Designing a nanobody against an anti-sigma factor antagonist

The target is an anti-sigma factor antagonist from Bacteroidota, possibly one domain of the full protein.

Target sequence: MKITIDRTDEGFLVVLNGRVDTTNYNAFENSIAHLYNEKGAAIYLDCSGLDYISSSGLRIFLTLQKKVKVQGGMLKIFAMQPQIKEIFDISGFSSIFSIYPDYETAKHAG

Starting nanobody, numbered sequentially along the chain: QVQLVETGGGLVQPGGSLRLSCTASGFDFSDAILTWYRQAPGKQRELVAVIIDSGGRANYTDSVRGRFTISRDNTKNMVYLQMNSLKPEDTAVYYCNVFGSNSWGQGTQVTVSS

Backbone model:
């Protein structure tokens, strides 16, 4: 699993590649943990390269959303692969997260 | 590799109940997102239920909500589907699986017939 984080004019662009599972979810959380303290930040999460997510991985998404919201910011997810989107839809997570088809759509949403 | 063995199917009358069991191996069961699917003759396999984690967060397709309950026992690597108030429309082969796997067991036949 590979993660990159780039600061933008309005917040952060986080790009996920590979799998989030028990072998790497701590490393994933450690990489993003500094975002928990970014006041008022927009976090754009690019899931186009995310091939798999476990229960632990989903919990990290929930924690990131909660922590960013507490700091007055927002989390926007985009480009989720169909098989991952299906699990989010069926599990009810799609109503919890702001999910968009692409980055431009996510940027224009309120 | 992922191995799944479904049991507990059978023939029941409308309104009856069955409990399906699934033994699973070849992956980290306690961190897995677990599912039940079903496939009726001539139809595509469809999702029935999902259980997200050991805390029991679950969801269901509308046709079974309120009648079926998915559960898991991480100490035994087992996932279950309790099926109550069964209808003829529930007749299918039922399969358990783990999210992200293309490996399938043989399934277990459930037949609801008057």

All structures here are computed, and each change in binding is a prediction from the modelled interface rather than a measurement.

Round 1. Q: Is I33V a gain-of-affinity mutation? A: No, predicted affinity is essentially unchanged. The binder's Ile33, in CDR1, rests against the target's Ser54, Leu58 and Ile87. Valine, one carbon shorter, keeps only Ser54, which suggests that the other contacts contribute little here. The starting design stays.

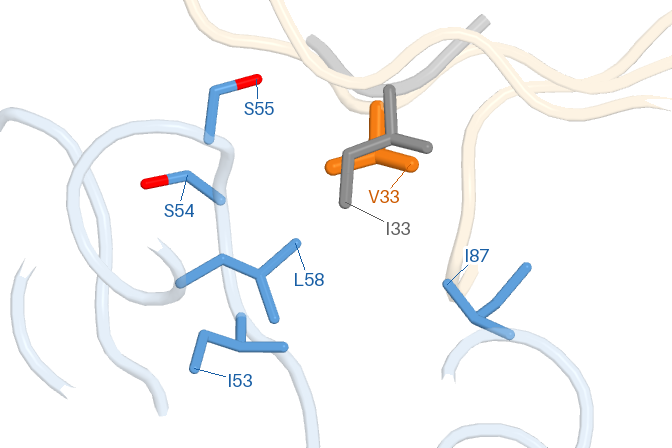
I33V near the target's Ser54, Leu58 and Ile87, with the old side chain gray, the new one orange and target residues blue. Each close-up shows one of several predicted models, with close polar atoms joined by dashes; some don't hold up in repeat predictions, and the text doesn't count them.

Round 2. Q: Is D31I+A32P worth making? A: Probably not; binding is predicted to fall sharply. The binder's Asp31, in CDR1, lies against the target's Thr22 and hydrogen-bonds with Ser54, Ser55 and Ser56, while its neighbor Ala32 only grazes Ser55. Isoleucine has no polar side chain to offer these serines, and proline constrains the backbone. Either could explain why no reliable complex emerges.

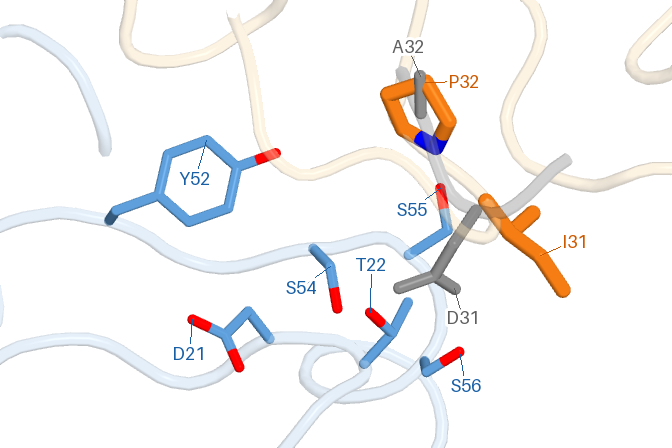
D31I+A32P beside the target's Thr22, Ser54, Ser55 and Ser56.

Round 3. Q: Can D28Q+D31N be regarded as beneficial for engaging the target? A: No, it is predicted to be detrimental. In CDR1, Asp28 hydrogen-bonds to the target's Thr22, and Asp31 to its run of serines. Amides can still form hydrogen bonds, but both negative charges are gone. Charge may therefore matter, although the variant's placement is too uncertain to show which bonds survive.

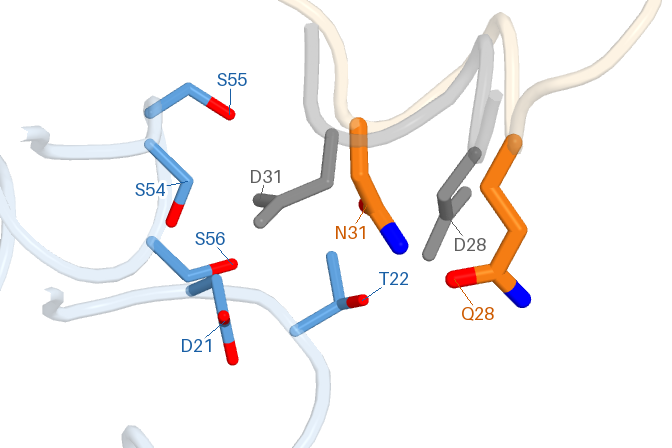
D28Q+D31N with the target's Thr22 and Ser54 to Ser56.

Round 4. Q: Should D31E+I52L be considered a downgrade from the best design so far? A: Yes, a large predicted downgrade, with no dependable binding mode. Glutamate keeps the charge of the binder's Asp31 but holds it farther out. The binder's Ile52, in CDR2, contacts the target's Leu58 and Ser91 and bonds to Ser55 through its backbone; leucine branches differently. Two conservative changes costing so much suggests that at least one site needs an exact shape.

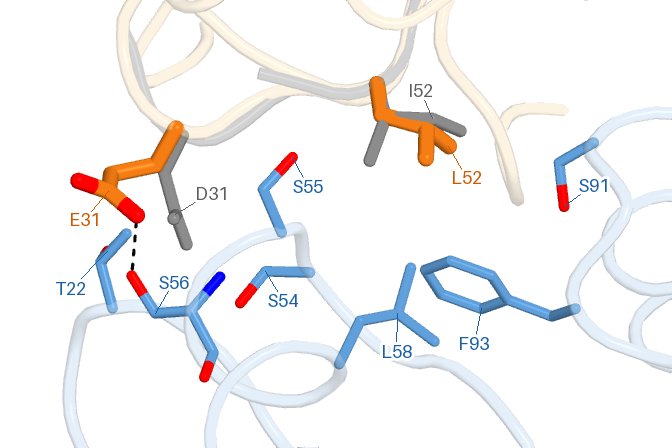
D31E+I52L among the target's Ser54 to Ser56, Leu58 and Ser91.

Round 5. Q: Does N59Q+F99Y raise affinity? A: No, it reduces predicted affinity. Asn59 in CDR2 hydrogen-bonds to the backbone of the target's Ile90 and touches Ser91. Phe99 in CDR3 sits against the target's Tyr52, Gln83, Ile84 and Ile87. Glutamine might overshoot the backbone bond, or tyrosine's hydroxyl might suit the largely nonpolar patch poorly; the model is too unsure to tell.

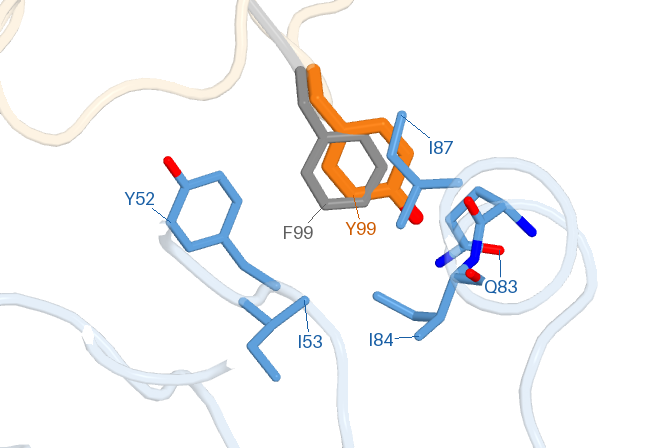
F99Y facing the target's Tyr52, Gln83, Ile84 and Ile87.

Round 6. Q: Would D31S+D53Y pay off for the binder? A: Probably not; a steep fall in binding is predicted, and the docking becomes uncertain. Serine is shorter than the binder's Asp31 and uncharged, so it may not sustain the bonds to the target's serines. Asp53 in CDR2 only brushes the target's Ser55 and Arg59, but tyrosine adds bulk and removes a charge near that arginine.

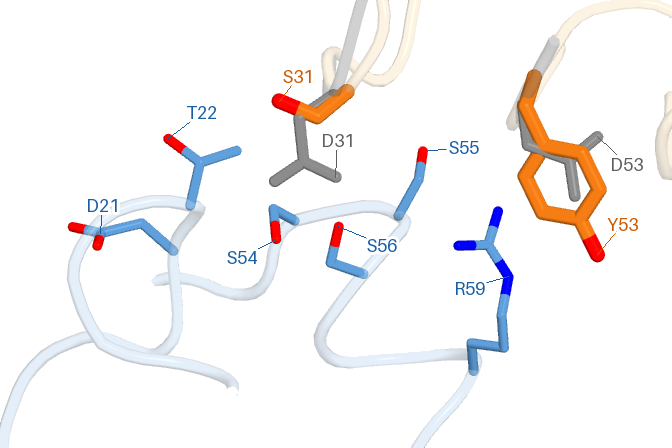
D31S+D53Y near the target's Ser54 to Ser56 and Arg59.

Round 7. Q: Is D31N+F99W good for engagement of the target? A: No, it is predicted to be very harmful, and the nanobody finds no convincing position. Asparagine again neutralizes the binder's Asp31, while tryptophan puts a larger ring where Phe99 meets the target's Tyr52, Ile84 and Ile87. Crowding may add to the lost charge, but the effects cannot be separated.

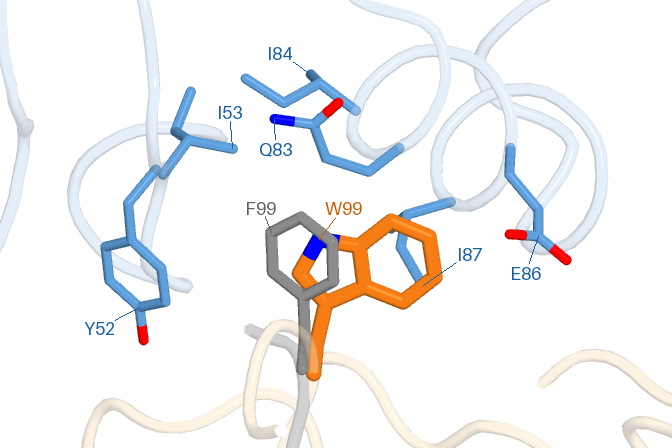
F99W, laid onto the earlier design's pose, by the target's Tyr52, Ile84 and Ile87.

Round 8. Q: Is I52T+R57L a step down from the best design so far? A: Yes, it is a predicted step down. Both positions lie in CDR2, where Ile52 meets the target's Leu58 and Arg57 leans on its Phe93. Threonine brings a hydroxyl to a hydrophobic contact, and leucine gives up arginine's reach and charge. Without a trustworthy complex, either remains a plausible cause.

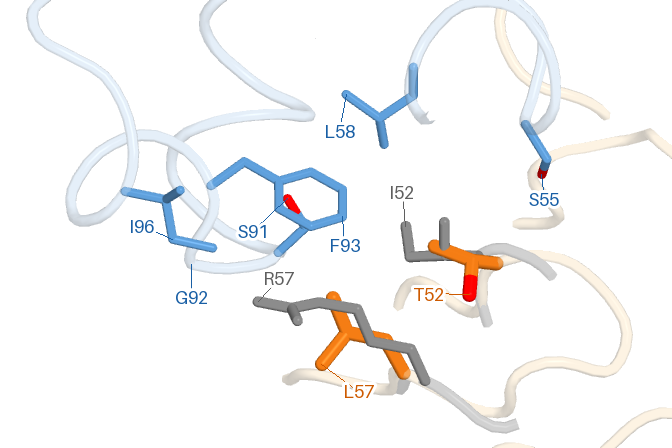
I52T+R57L near the target's Leu58, Ser91 and Phe93.

Round 9. Q: Is I33M+R57D an affinity-improving pair? A: No, predicted affinity drops, and the new contacts are uncertain. Methionine is longer and more flexible than the binder's Ile33, which touches the target's Ser54, Leu58 and Ile87. Aspartate reverses the charge of the binder's Arg57 and is probably a poor partner for the ring of the target's Phe93.

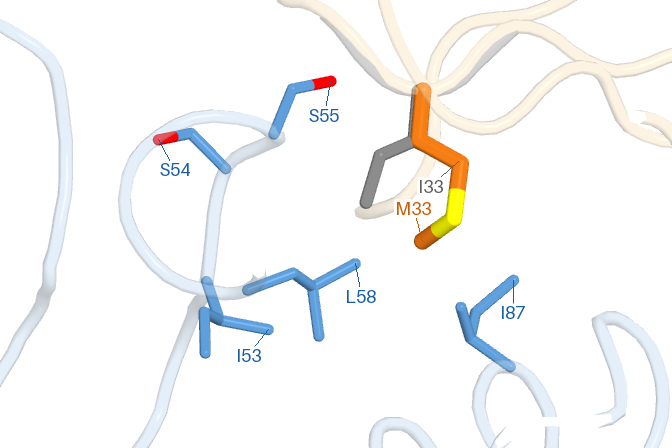
I33M, laid onto the earlier design's pose, near the target's Ser54, Leu58 and Ile87.

Round 10. Q: Is F99P worth a try? A: Probably, yes. A gain in binding is predicted. Of the target residues that Phe99 touched, proline keeps only Ile87. Elsewhere, the binder's Val98 reaches the target's Tyr52 and its Tyr37 hydrogen-bonds to Glu86, while its Ile33 loses Leu58 and its Ile52 loses Ser91. The small, rigid residue may let CDR3 settle better. F99P is carried forward.

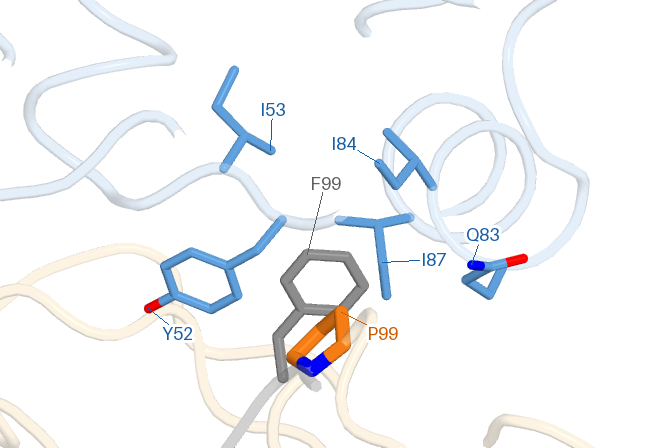
F99P beside the target's Tyr52, Gln83, Ile84 and Ile87.

Round 11. Q: Can D31M+R57Y be counted as helpful? A: No, it is predicted to be strongly detrimental, leaving no credible complex. Methionine cannot reproduce the side-chain bonds from the binder's Asp31 to the target's serines. The binder's Arg57 now only skims the target's Leu62 and Phe93, so position 31 seems the likelier cause, though tyrosine's bulk could contribute.

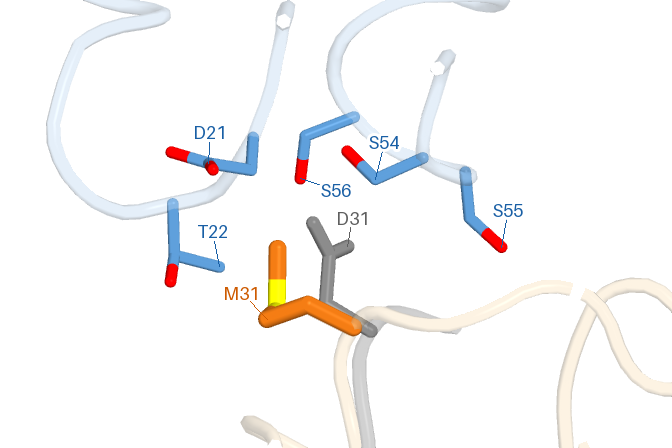
D31M, laid onto the earlier design's pose, at the target's Thr22 and Ser54 to Ser56.

Round 12. Q: Should L34M+G100N be considered a downgrade? A: No, it is a predicted upgrade. Gly100 in CDR3 hardly reached the target's Asp51 and Gln83. Asparagine hydrogen-bonds to the Asp51 backbone and Gln81, bonds to Gln83 through its own backbone, and rests against Asp51 and Ile84. The binder's Thr35 gains the target's Ile87 and Pro99 gains Tyr52, while the Tyr37 bond to Glu86 goes. Neither leucine nor methionine at CDR1 position 34 steadily touches the target, so an amide suited to this polar edge is the likelier explanation, though it is not tested alone. Both mutations are kept.

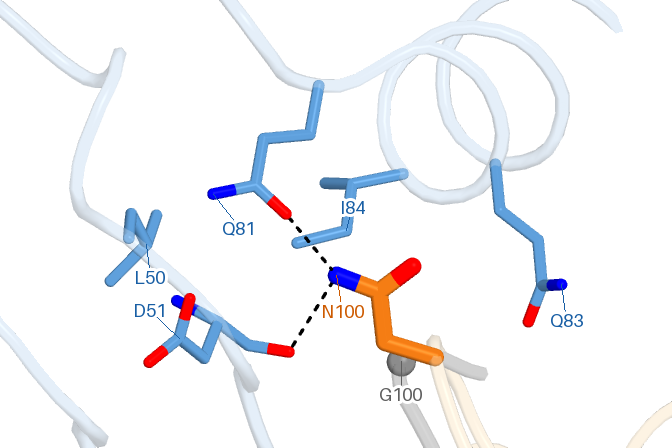
G100N among the target's Asp51, Gln81, Gln83 and Ile84.

Round 13. Q: Does T35W+P99F bring a gain in affinity? A: No, predicted affinity falls greatly, and the binding mode is unresolved. The binder's Thr35 and Pro99 both touch the target's Ile87, and Pro99 also meets Tyr52. Restoring phenylalanine undoes round 10, and adding tryptophan probably leaves two large rings competing for limited space.

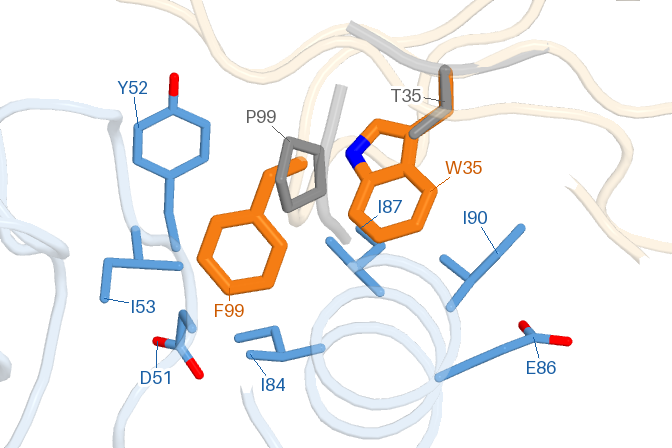
T35W+P99F, laid onto the earlier design's pose, around the target's Tyr52, Ile87 and Ile90.

Round 14. Q: What about D31S+R57W, is it worthwhile? A: Probably not; binding is expected to weaken severely. The binder's Arg57 only glances off the target's Phe93. Tryptophan could in principle stack there, but no firm complex is found. As in round 6, serine at binder position 31 may be unable to hold the target's serines.

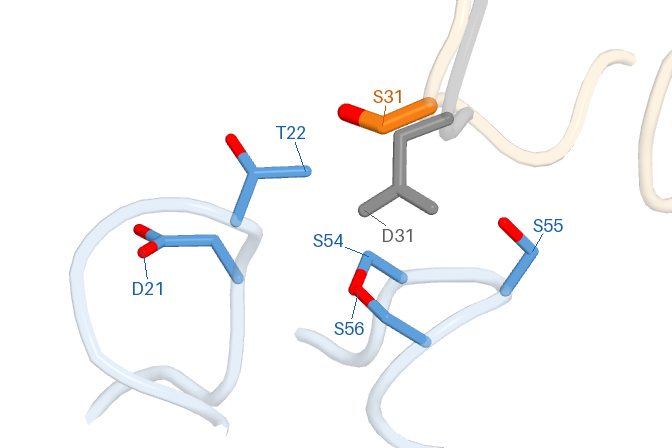
D31S beside the target's Thr22 and Ser54 to Ser56.

Round 15. Q: Does A32V+I52L benefit engagement of the target? A: No, it is predicted to do substantial harm. The binder's Ala32 sits just within reach of the target's Tyr52 and Ser55, and its Ile52 now contacts Leu58 and Phe93. Valine may crowd the first site, or leucine may fit the second badly, as is possible in round 4. The uncertain structure cannot settle which.

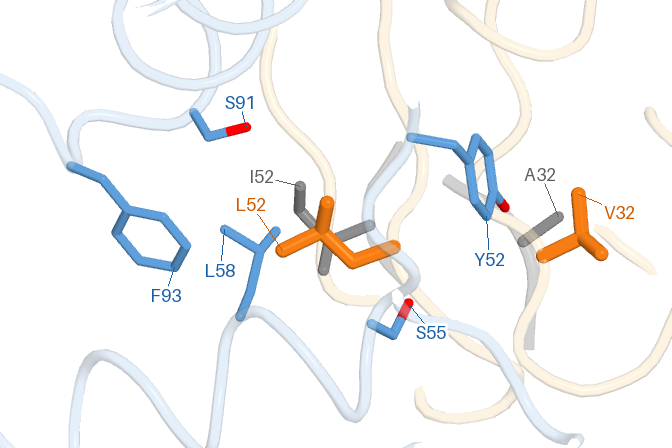
A32V+I52L near the target's Tyr52, Ser55, Leu58 and Phe93.

Round 16. Q: Would A32K+I33L be a step backward? A: Yes, a large one in the prediction. Lys32, like the binder's alanine before it, scarcely touches the target. Leu33 trades isoleucine's contacts with the target's Ile53, Ser54 and Ser55 for Leu58 and Ile87. The binder's Ile52 gains Ser91 and Pro99 gains Ile90, but Asp31 stops nestling against Ser56, Thr35 loses Ile87 and the framework's Leu47 loses Glu86. This suggests a shift into a poorer fit.

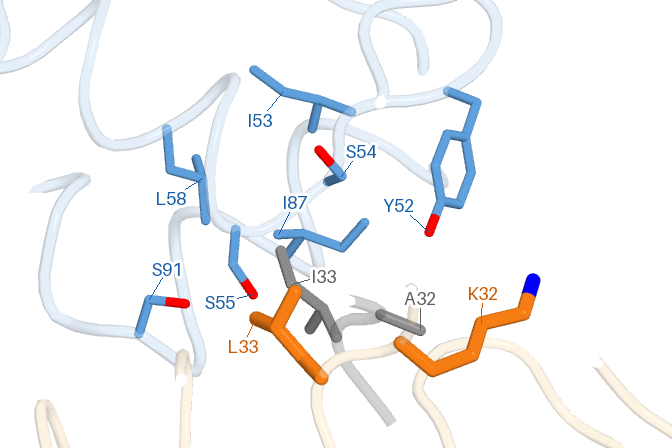
A32K+I33L with the target's Tyr52 to Ser55, Leu58 and Ile87.

Round 17. Q: Is D28H+D31Y a gain-of-affinity change? A: No, it greatly reduces predicted affinity, and no well-defined complex remains. Rings replace the two CDR1 aspartates that hydrogen-bond to the target's Thr22 and Ser54 to Ser56. This compact polar site probably prefers short carboxylates.

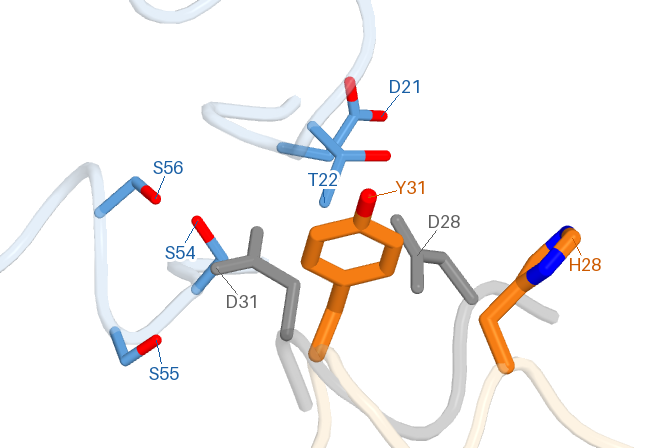
D28H+D31Y facing the target's Thr22 and Ser54 to Ser56.

Round 18. Q: Is S101N+N102S worth making? A: Probably, yes; stronger binding is predicted. In CDR3, position 101 only brushes the target's Gln83 as either serine or asparagine, and position 102 has no stable contact before or after. The contacts do not explain the gain, though an effect on loop shape is possible. Both mutations are carried forward.

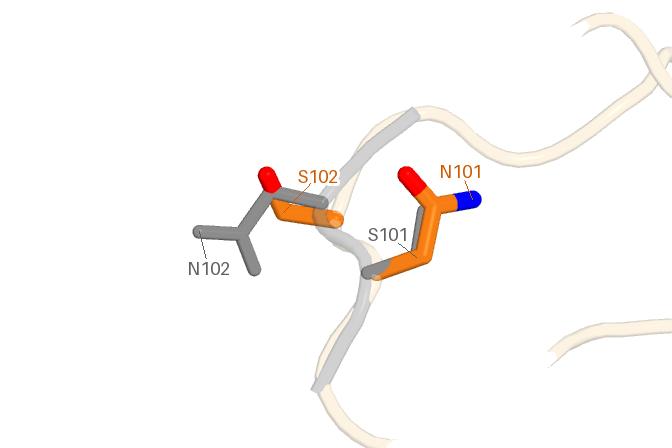
S101N+N102S, with no target residue close enough to be drawn.

Round 19. Q: Can I33V+I52V be regarded as beneficial? A: No, it is predicted to be highly detrimental. The binder's Ile33 sat against the target's Ile53 and Ser54, whereas Val33 makes only faint contacts. Its Val52 keeps Leu58, Phe93 and the backbone bond to Ser55, and also leans on Ser55. Shortening both side chains may loosen the fit. I33V was neutral in round 1, but in a different background, so I52V cannot take all the blame.

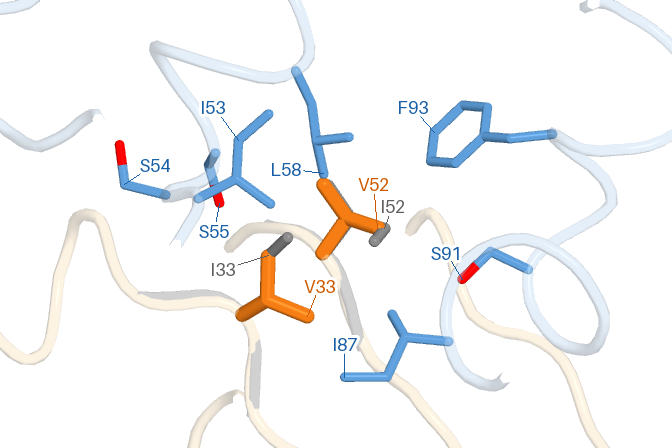
I33V+I52V among the target's Ile53 to Ser55, Leu58 and Phe93.

The best design overall comes from round 18 and carries L34M+F99P+G100N+S101N+N102S. It is predicted to bind far better than the start, with a confidently modelled interface.

Final sequence: QVQLVETGGGLVQPGGSLRLSCTASGFDFSDAIMTWYRQAPGKQRELVAVIIDSGGRANYTDSVRGRFTISRDNTKNMVYLQMNSLKPEDTAVYYCNVPNNSSWGQGTQVTVSS

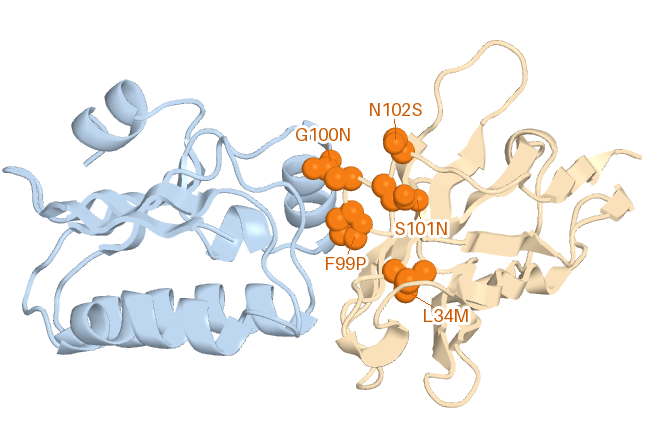
The whole final complex, with the target pale blue, the binder pale orange and side chains that differ from the start as orange spheres.

What does this target want from a binder? At its Thr22 and Ser54 to Ser56, the predictions favor short acidic side chains, the binder's Asp28 and Asp31. Every variant that replaces Asp31 fares worse, although each also carries a second mutation.

Across the target's Leu58, Ile87, Ile90 and Phe93, they favor mostly nonpolar side chains of modest size: the binder's Ile52, Val50, Leu47 and Thr35. The binder's Asn59 adds a bond to the Ile90 backbone, and its Ile33 rests on the target's Ile53 and Ser54.

In CDR3, they favor Val98 and a compact Pro99 against the target's Tyr52, followed by an amide, Asn100, that bonds to Asp51, Gln81 and Gln83. On the evidence mostly of paired mutations, they argue against large rings at binder positions 35 and 99, anything bigger than alanine at 32, and even conservative replacements of Ile52.